# Antibody substitutions against a DUF2007 domain-containing protein

The target, a bacterial DUF2007 domain-containing protein: MAKLSSVGTIYNAPIRVDYNNGDFDKAEDTLKKSKIAIVGRNVASITPYHATIFVNLEDEANAKKILEGAGIKMYPVEPYF

The starting antibody Fv, numbered sequentially along each chain: VH: QVQLQESGAEVMKPGASVKISCKATGYSITSDPTEWVKQRPGHGLEWIGEINPGVDIIYYNEKFKGKATFTADTSSNTAYMQLSSLTSEDSAVYYCARDDDGEDYWGQGTTLTVSS VL: DIELTQSPATLSVTPGDSVSLSCRASQSVNDDFHWYQQKSHESPRLLIKYVSTLESGIPSRFSGSGSGTDFTLSINSVETEDFGMYFCQQGWNKSVTFGGGTKLEIK

Predicted complex (target, then binder):
Amino acid sequence: MAKLSSVGTIYNAPIRVDYNNGDFDKAEDTLKKSKIAIVGRNVASITPYHATIFVNLEDEANAKKILEGAGIKMYPVEPYF
Amino acid sequence: QVQLQESGAEVMKPGASVKISCKATGYSITSDPTEWVKQRPGHGLEWIGEINPGVDIIYYNEKFKGKATFTADTSSNTAYMQLSSLTSEDSAVYYCARDDDGEDYWGQGTTLTVSS
Amino acid sequence: DIELTQSPATLSVTPGDSVSLSCRASQSVNDDFHWYQQKSHESPRLLIKYVSTLESGIPSRFSGSGSGTDFTLSINSVETEDFGMYFCQQGWNKSVTFGGGTKLEIK
């Protein structure tokens, strides 16, 4: 998990979505439109086929609010991926 | 057809406040954020911030916090920017723009002149 | 703030010339980088979004390239309607800034 600097430093907050149903692409587009920096991503190669989008920690609440408003299902994030 | 219509030019005295409107047609201001941009000769374009009424999110450029206040009336599909405590530095053309993968539609601009 | 430095400030050309306009960012803006045209007494007009994607209705003589901190707008065979101001813009992480502009003028 990255650490926050004095200006715009990134602490990663993970957001887990479906990969194979178009939600990952829609989530990225939706976050970019709202000027939320996407600072990393990880895509599962096996079932369940989920993607994790990483945003700055200070953006987590807004990112989730935006994705919920776009109808994107989010899953709990497991520790120690 | 997408269009943004801003309110007319303003001449104001220092210390006053002004409210600029940006009426959108052809789309809902709850679907795409509204950007506000300042343009002065010799200072180029400055982003003031954005309002996204669909998710109740507002971003301000730090330089304009305390100067600019954004509101929106979704029933009239109109975004507003209020500028307070006007000085001569606030004399500029002010644009609203739709953010849909870039600022693809812009208002015509509102000229603000602040003079004593 | 991420500063955008455009060069040259003025570019004098004859119609038919091919030109490149430069924009350099003070730090990486990833791909959140766009180009605008502004003609005298008009609002800005989006030309290119996300570095290289041409906005609908923009002639194919315009193209964009670059990555990270160095970006280029290219105009292949300048036409008379292309003269005006050109601005770059970045929007990385809620930090929107514009370059100072390049004036494209007739020689």
């Amino acid at each position: 998990m990255a650490k926050l600097s004095s200006v715009g430093t990134i602490y990663n907050a993970p957001i887990r979505v479906d990969y194979n149903n178009g939600d990952f692409d829609k989530a990225e587009d939706t976050l970019k439109k709202s000027k939320i920096a996407i600072v990393g991503r990880n895509v599962a190669s096996i079932t369940p086929y989920h993607a994790t989008i990483f945003v700055n920690l200070e953006d987590e609440a807004n990112a989730k609010k935006i994705l919920e408003g776009a109808g994107i299902k989010m899953y709990p994030v497991e520790p120690y991926f | 057809q997408v269009q943004l219509q801003e309110s007319g030019a303003e001449v104001m005295k220092p210390g006053a406040s002004v409210k600029i409107s940006c009426k959108a047609t052809g789309y809902s201001i709850t679907s795409d954020p509204t950007e506000w941009v300042k343009q002065r000769p010799g200072h180029g374009l400055e982003w003031i911030g954005e309002i996204n009424p669909g998710v109740d999110i507002i971003y301000y450029n730090e330089k304009f916090k305390g100067k600019a206040t954004f509101t929106a009336d979704t029933s009239s599909n109109t975004a507003y920017m209020q500028l307070s405590s006007l000085t001569s530095e606030d004399s500029a053309v002010y644009y609203c723009a739709r953010d849909d993968d870039g600022e693809d539609y812009w208002g015509q601009g509102t000229t603000l002149t602040v003079s004593s | 703030d991420i500063e955008l430095t455009q060069s040259p400030a003025t570019l004098s050309v004859t119609p038919g010339d091919s030109v490149s306009l430069s924009c350099r960012a003070s730090q990486s803006v990833n791909d959140d980088f766009h180009w605008y045209q502004q003609k005298s007494h008009e609002s800005p007009r989006l030309l290119i979004k996300y570095v290289s994607t041409l906005e609908s209705g923009i002639p194919s003589r315009f193209s964009g390239s670059g990555s990270g901190t160095d970006f280029t707008l290219s105009i292949n065979s300048v036409e008379t309607e292309d003269f005006g101001m050109y601005f770059c813009q970045q929007g990385w992480n809620k930090s929107v800034t514009f370059g100072g502009g390049t004036k494209l003028e007739i020689k």

All structures and binding effects described here were computed, and none was measured.

## Design 1: heavy D32F + light N93G + light V96A

These substitutions greatly reduced predicted binding relative to the starting antibody, the first template. Heavy D32 had formed a salt bridge with target K33. In CDR-L3, light N93 had packed against target A37 and hydrogen-bonded to N56, while light V96 lay against target K35. Losing a charge and shrinking two side chains probably removed too much support, although no reliable pose emerged to confirm it.

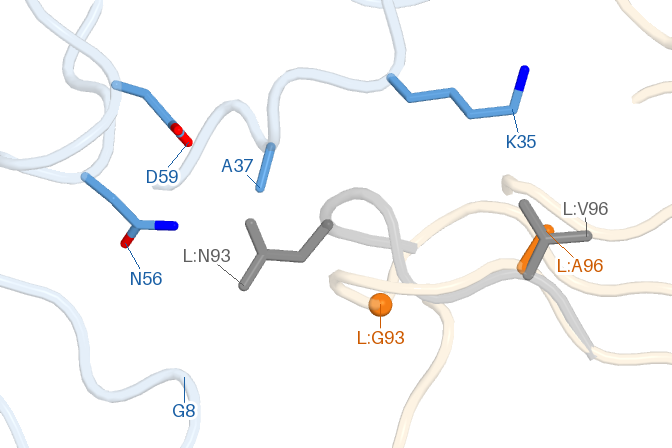
Light N93G + V96A laid onto the template's pose near target K35, A37 and N56, with old side chains gray, new ones orange and target residues blue. Dashes in these pictures mark polar contacts in a single prediction; the discussion ignores those that don't recur across predictions.

## Design 2: heavy I57S + heavy D99E + light W92F

Predicted binding fell sharply, and the complex could not be modelled confidently. Heavy I57, in CDR-H2, had rested on N62 and I66 of a target helix, where serine would offer little nonpolar surface. Heavy D99E lengthened an acid paired with target K35, and light W92F shrank the ring over target A37. Any of these could have contributed.

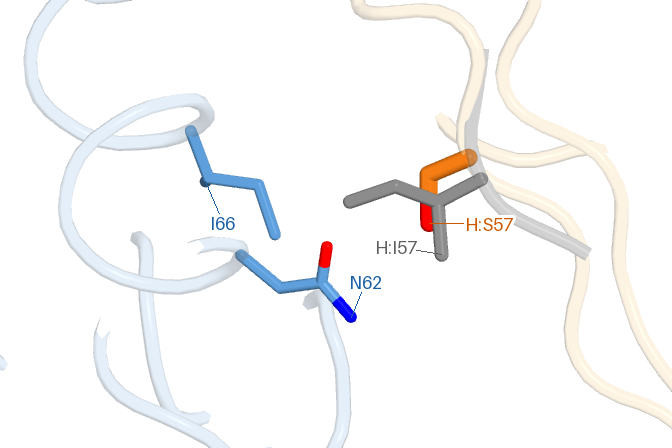
Heavy I57S beside target N62 and I66.

## Design 3: heavy S31D + light W92V

This pair also left predicted binding much reduced, with no dependable pose. Heavy S31, in CDR-H1, had only grazed target K33. Light W92 had packed on target A37, so exchanging its broad ring for valine was a plausible cause, though not an isolated one.

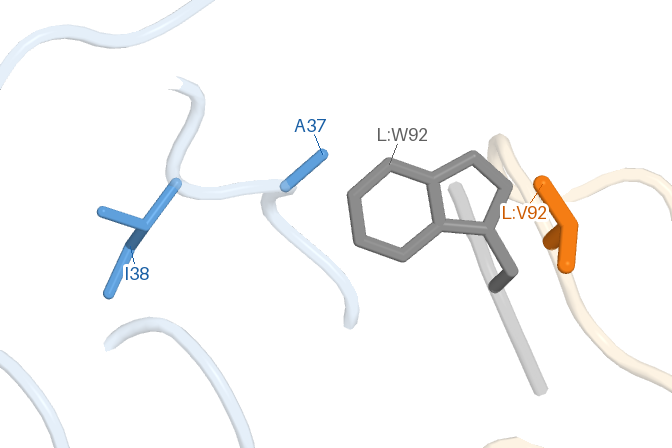
Light W92V near target A37 and I38.

## Design 4: heavy I57S + light V96T

A large reduction in predicted binding followed. Both substitutions put hydroxyl groups where hydrocarbon had met the target: heavy I57 at N62 and I66, and light V96 at K35. The pose was uncertain, but burying a hydroxyl without a partner is generally costly.

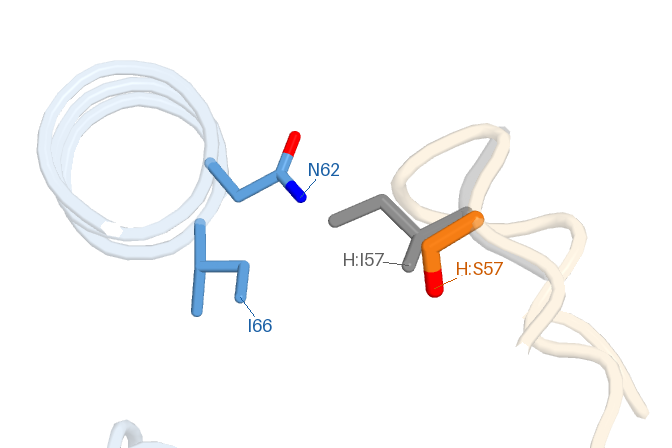
Heavy I57S laid onto the template's pose beside target N62 and I66.

## Design 5: heavy Y59F + heavy D99N

Predicted binding improved, and this design became the template. Heavy F59, like the tyrosine before it, lightly touched target S34, I36 and N62. In CDR-H3, heavy D99N traded a salt bridge with target K35 for a hydrogen bond to the target K33 backbone, while heavy E103 paired with K35 instead. With heavy E35 and E50 also beside that lysine, one acid may have been dispensable.

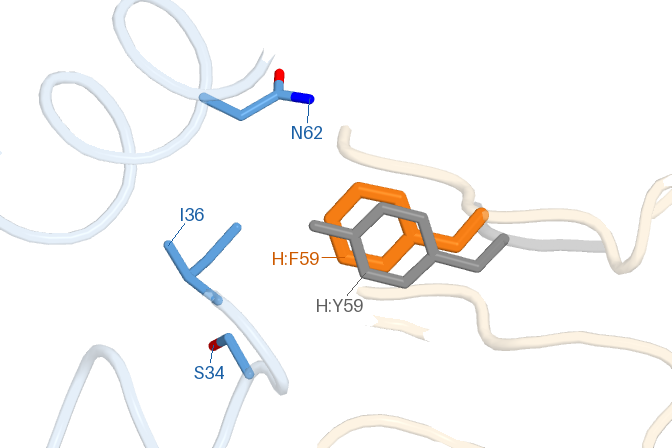
Heavy Y59F near target S34, I36 and N62.

## Design 6: heavy G102D + light D31E + light D32V

These substitutions improved predicted binding and were carried forward. None of the new residues held a steady target contact, and light D31E, in CDR-L1, gave up a salt bridge with target K32.

Elsewhere, heavy P33 gained packing on target K33 and heavy W47 on target K35. Heavy D100 and E103 lost their respective salt bridges to those lysines, and light K94 stopped packing on K35. This mixed exchange did not clearly explain the gain.

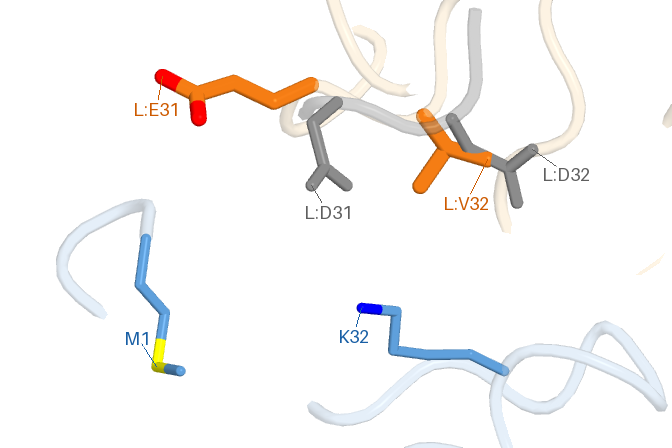
Light D31E + D32V with target M1 and K32.

## Design 7: heavy D56L + heavy D100F + light K94R

Predicted binding was strongly reduced, leaving no trustworthy pose. Heavy D56 and D100 had only brushed target K65 and K33, respectively. Light K94 had made a backbone hydrogen bond with target K35 and salt bridges with E58 and D59. Arginine's bulkier tip may have fitted poorly, or removing two acids near target lysines may have hurt.

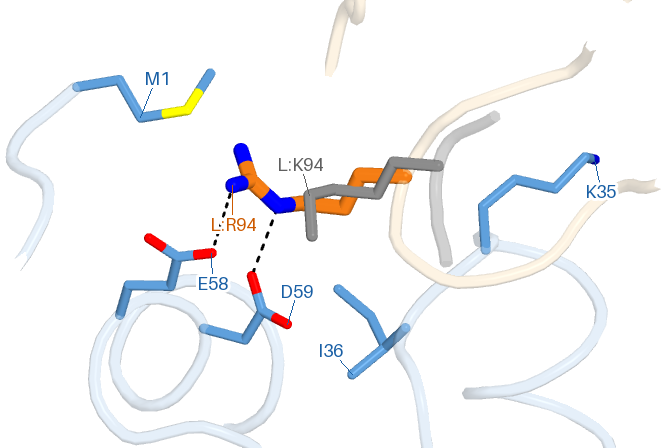
Light K94R near target K35, I36, E58 and D59.

## Design 8: heavy I58R + light G91Q

The pair improved predicted binding and supplied the next template. Heavy position 58 had no steady target contact before or after. Light G91 had scarcely reached target K35, whereas glutamine packed against it. Heavy E50 also gained packing on K35, and light E31 formed a salt bridge with target K32. A closer fit around K35 probably helped, though neither substitution was tested alone.

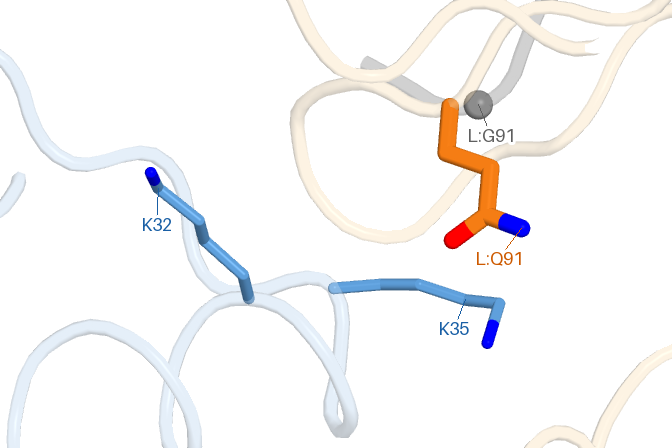
Light G91Q with target K32 and K35.

## Design 9: heavy S31Q + heavy I57T

Here predicted binding dropped steeply. Heavy I57 had packed against target N62, K65 and I66, but threonine only skimmed the first two and lost I66. Heavy S31Q gave up a faint contact with target K33. The lost helix packing seemed the likelier cause, since threonine is smaller and more polar than isoleucine.

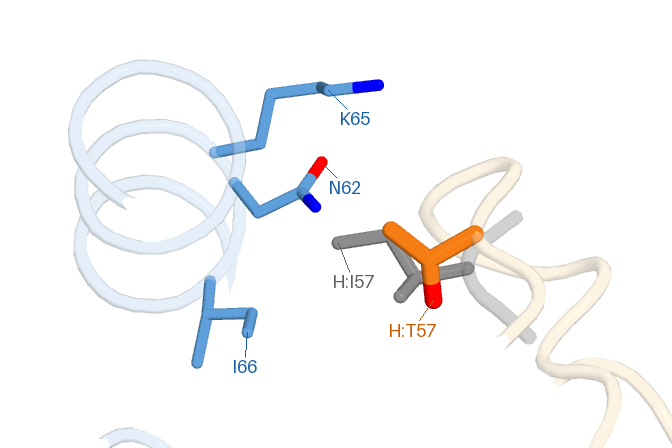
Heavy I57T beside target N62, K65 and I66.

## Design 10: light W92Q + light N93M

Together these greatly reduced predicted binding, and no confident complex emerged. Light W92 had covered target A37 and V39, with light N93 also against A37. Glutamine was probably a poor replacement for an aromatic ring on this nonpolar patch, but methionine's share remained unknown.

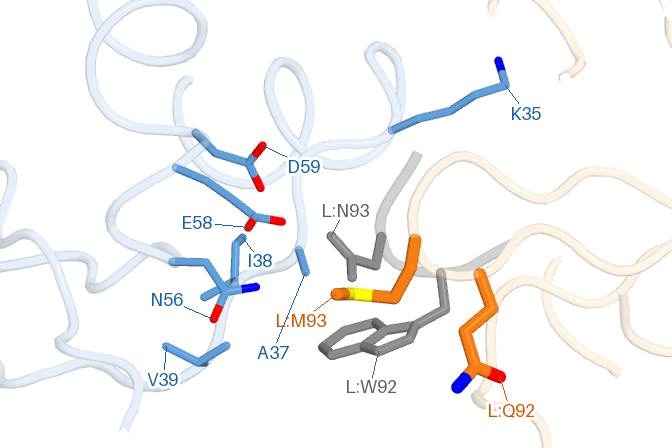
Light W92Q + N93M near target K35, A37, V39 and N56.

## Design 11: heavy I57T + heavy N99D

Predicted binding was again much reduced. Heavy N99, by now barely in contact with target K33, reverted to aspartate and recovered the salt bridge with target K35. However, heavy T57 packed only on target N62, losing K65 and I66, and heavy P33 lost its packing on target K33. The restored charge pair apparently could not offset those losses.

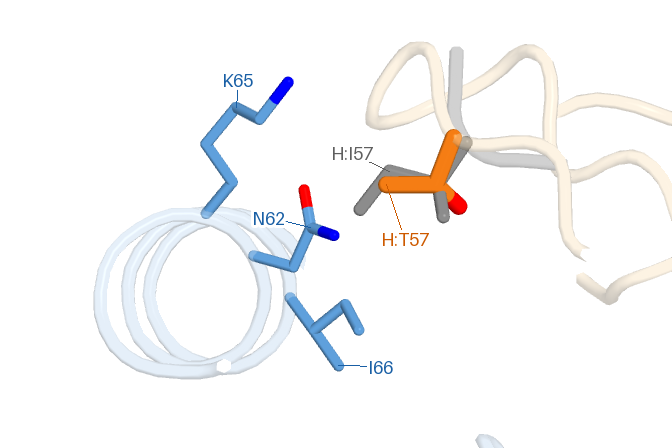
Heavy I57T with target N62, K65 and I66.

## Design 12: heavy P33F + heavy E50L

Predicted binding improved, making this the new template. In CDR-H1, heavy P33 had packed only on target K33, whereas phenylalanine also reached S34 and I66. In CDR-H2, heavy E50L surrendered a salt bridge with target K35 but kept its packing there and added S34.

Heavy F59 settled against target S34 and N62, and heavy D56 replaced V55 in making a backbone hydrogen bond to target K65. Packing was lost between heavy D32 and target K33, and between light K94 and target D59. Broader nonpolar contact plausibly outweighed these losses.

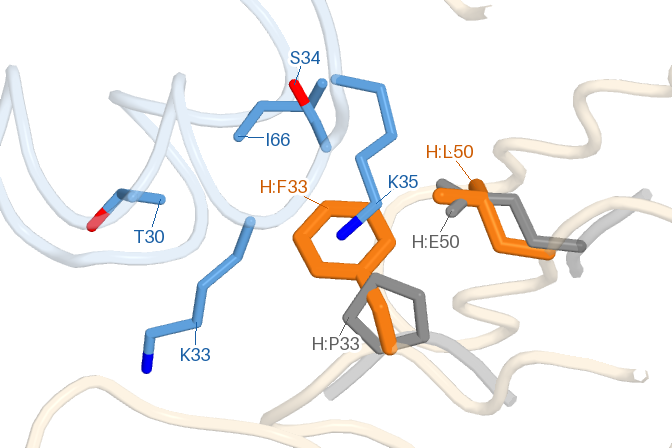
Heavy P33F + E50L with target K33, S34, K35 and I66.

## Design 13: heavy F59L + heavy D101T + light S95N

This combination sharply reduced predicted binding and gave no reliable pose. Heavy F59 had spanned target S34, I36 and N62, which leucine might cover less well. Light S95 had only grazed target K35. Heavy D101T removed a like charge near target D29, but any benefit was hidden.

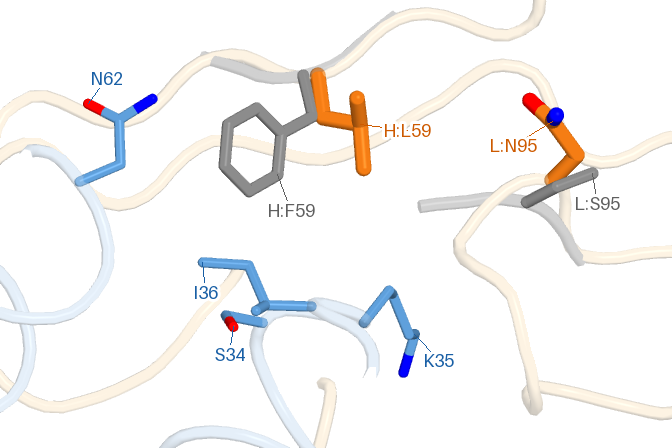
Heavy F59L + light S95N laid onto the template's pose near target S34, K35, I36 and N62.

## Design 14: heavy V55E + light W92Y

The result was a large reduction in predicted binding, with the pose unresolved. Heavy V55 had lain against target I66, an unfavorable neighbor for a charged glutamate. Light W92Y kept an aromatic ring for target A37 and V39, but a smaller one. Either could have been responsible.

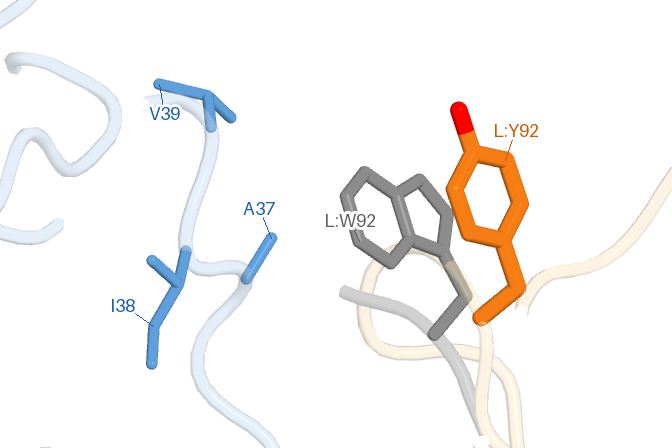
Light W92Y laid onto the template's pose near target A37, I38 and V39.

## Design 15: heavy V55W + heavy D56Q + light N93Y

Predicted binding fell far below the template's. Heavy V55 had packed on target I66, and heavy D56 had made a backbone hydrogen bond to target K65. Light N93 had packed on target A37 and bonded backbone to backbone with K35. Larger side chains may have crowded these sites, but no dependable pose was available to show it.

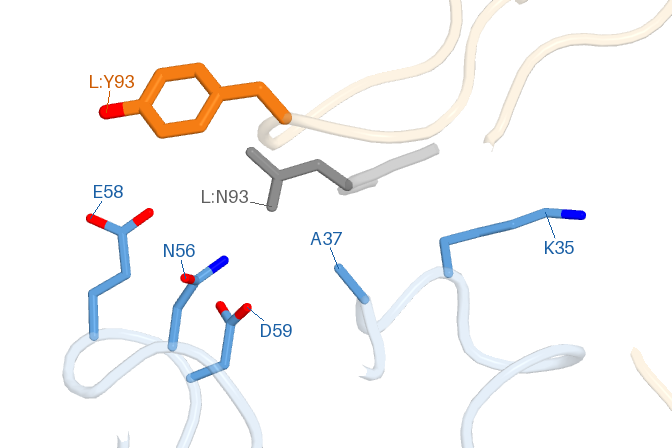
Light N93Y near target K35, A37 and N56.

## Design 16: heavy L50P + light S95N

These substitutions reduced predicted binding severely, and the pose was uncertain. Heavy L50 had packed on target S34 and K35. Proline has less reach and constrains the backbone, so it may have disturbed that fit. Light S95N, beside target K35, had also appeared in design 13 and could not be excluded.

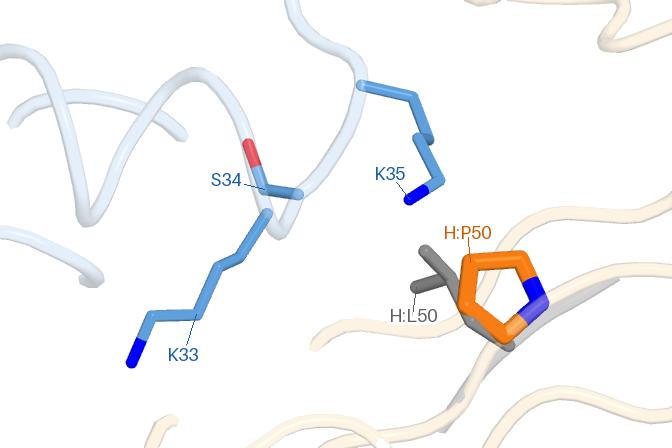
Heavy L50P laid onto the template's pose near target K33, S34 and K35.

## Design 17: heavy F33Y + light Q91L

Predicted binding was greatly reduced, with no confident placement. Heavy F33Y added a hydroxyl to a ring packed among target K33, S34 and I66. Light Q91 had both packed on and hydrogen-bonded to target K35, and leucine's side chain cannot form such a bond. Either mismatch could explain the loss.

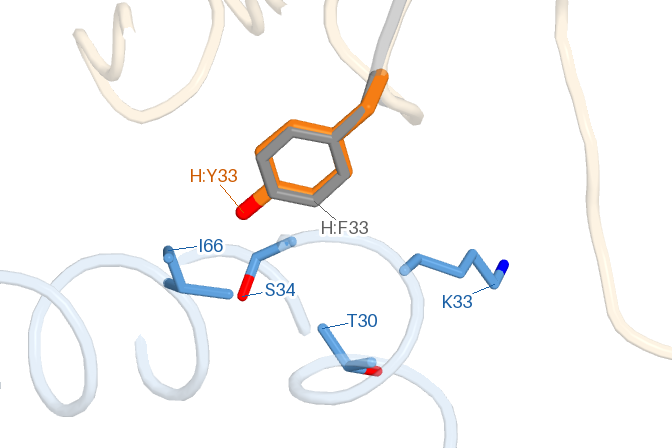
Heavy F33Y laid onto the template's pose near target K33, S34 and I66.

## The resulting antibody

Design 12 was the best overall, with a confidently modelled interface and predicted binding greatly improved over the start. It carried heavy P33F + E50L + I58R + Y59F + D99N + G102D and light D31E + D32V + G91Q.

Its sequence: VH: QVQLQESGAEVMKPGASVKISCKATGYSITSDFTEWVKQRPGHGLEWIGLINPGVDIRFYNEKFKGKATFTADTSSNTAYMQLSSLTSEDSAVYYCARNDDDEDYWGQGTTLTVSS VL: DIELTQSPATLSVTPGDSVSLSCRASQSVNEVFHWYQQKSHESPRLLIKYVSTLESGIPSRFSGSGSGTDFTLSINSVETEDFGMYFCQQQWNKSVTFGGGTKLEIK

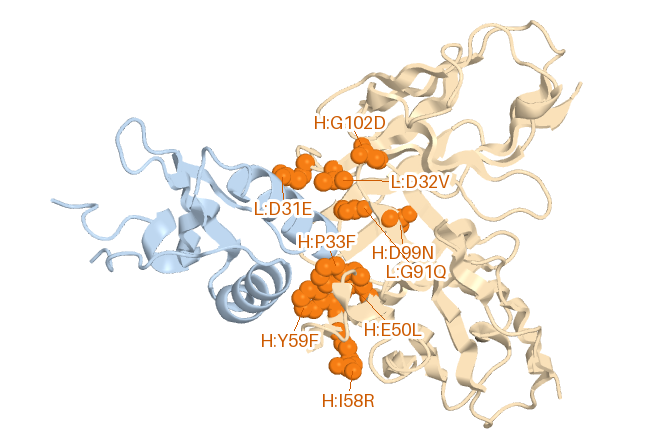
The final complex, with the target pale blue, the antibody pale orange and side chains that differ from the start as orange spheres.

## What this target wants from a binder

Substitutions always came in groups, so preferences at single positions are inferences. The predictions favored enclosing target K35 with mixed chemistry: an acid at heavy E35, nonpolar side chains at heavy L50 and light V96, a hydrogen-bonding amide at light Q91, and backbone bonds from light N93 and K94. Additional acids at heavy 50 and 99 appeared dispensable.

They also favored nonpolar cover, with heavy F33 and F59 around target S34, heavy V55 and I57 on the helix bearing target I66, and light W92 over target A37 and V39. Salt bridges completed the interface, joining heavy D32 to target K33, light E31 to target R41, and light K94 to target E58 and D59.

The predictions argued most consistently against small polar residues at heavy 57 and against replacing light W92, since every design that did either had much weaker predicted binding. Designs changing heavy V55 or light N93 fared similarly, and even conservative swaps at packed positions could not be assumed safe.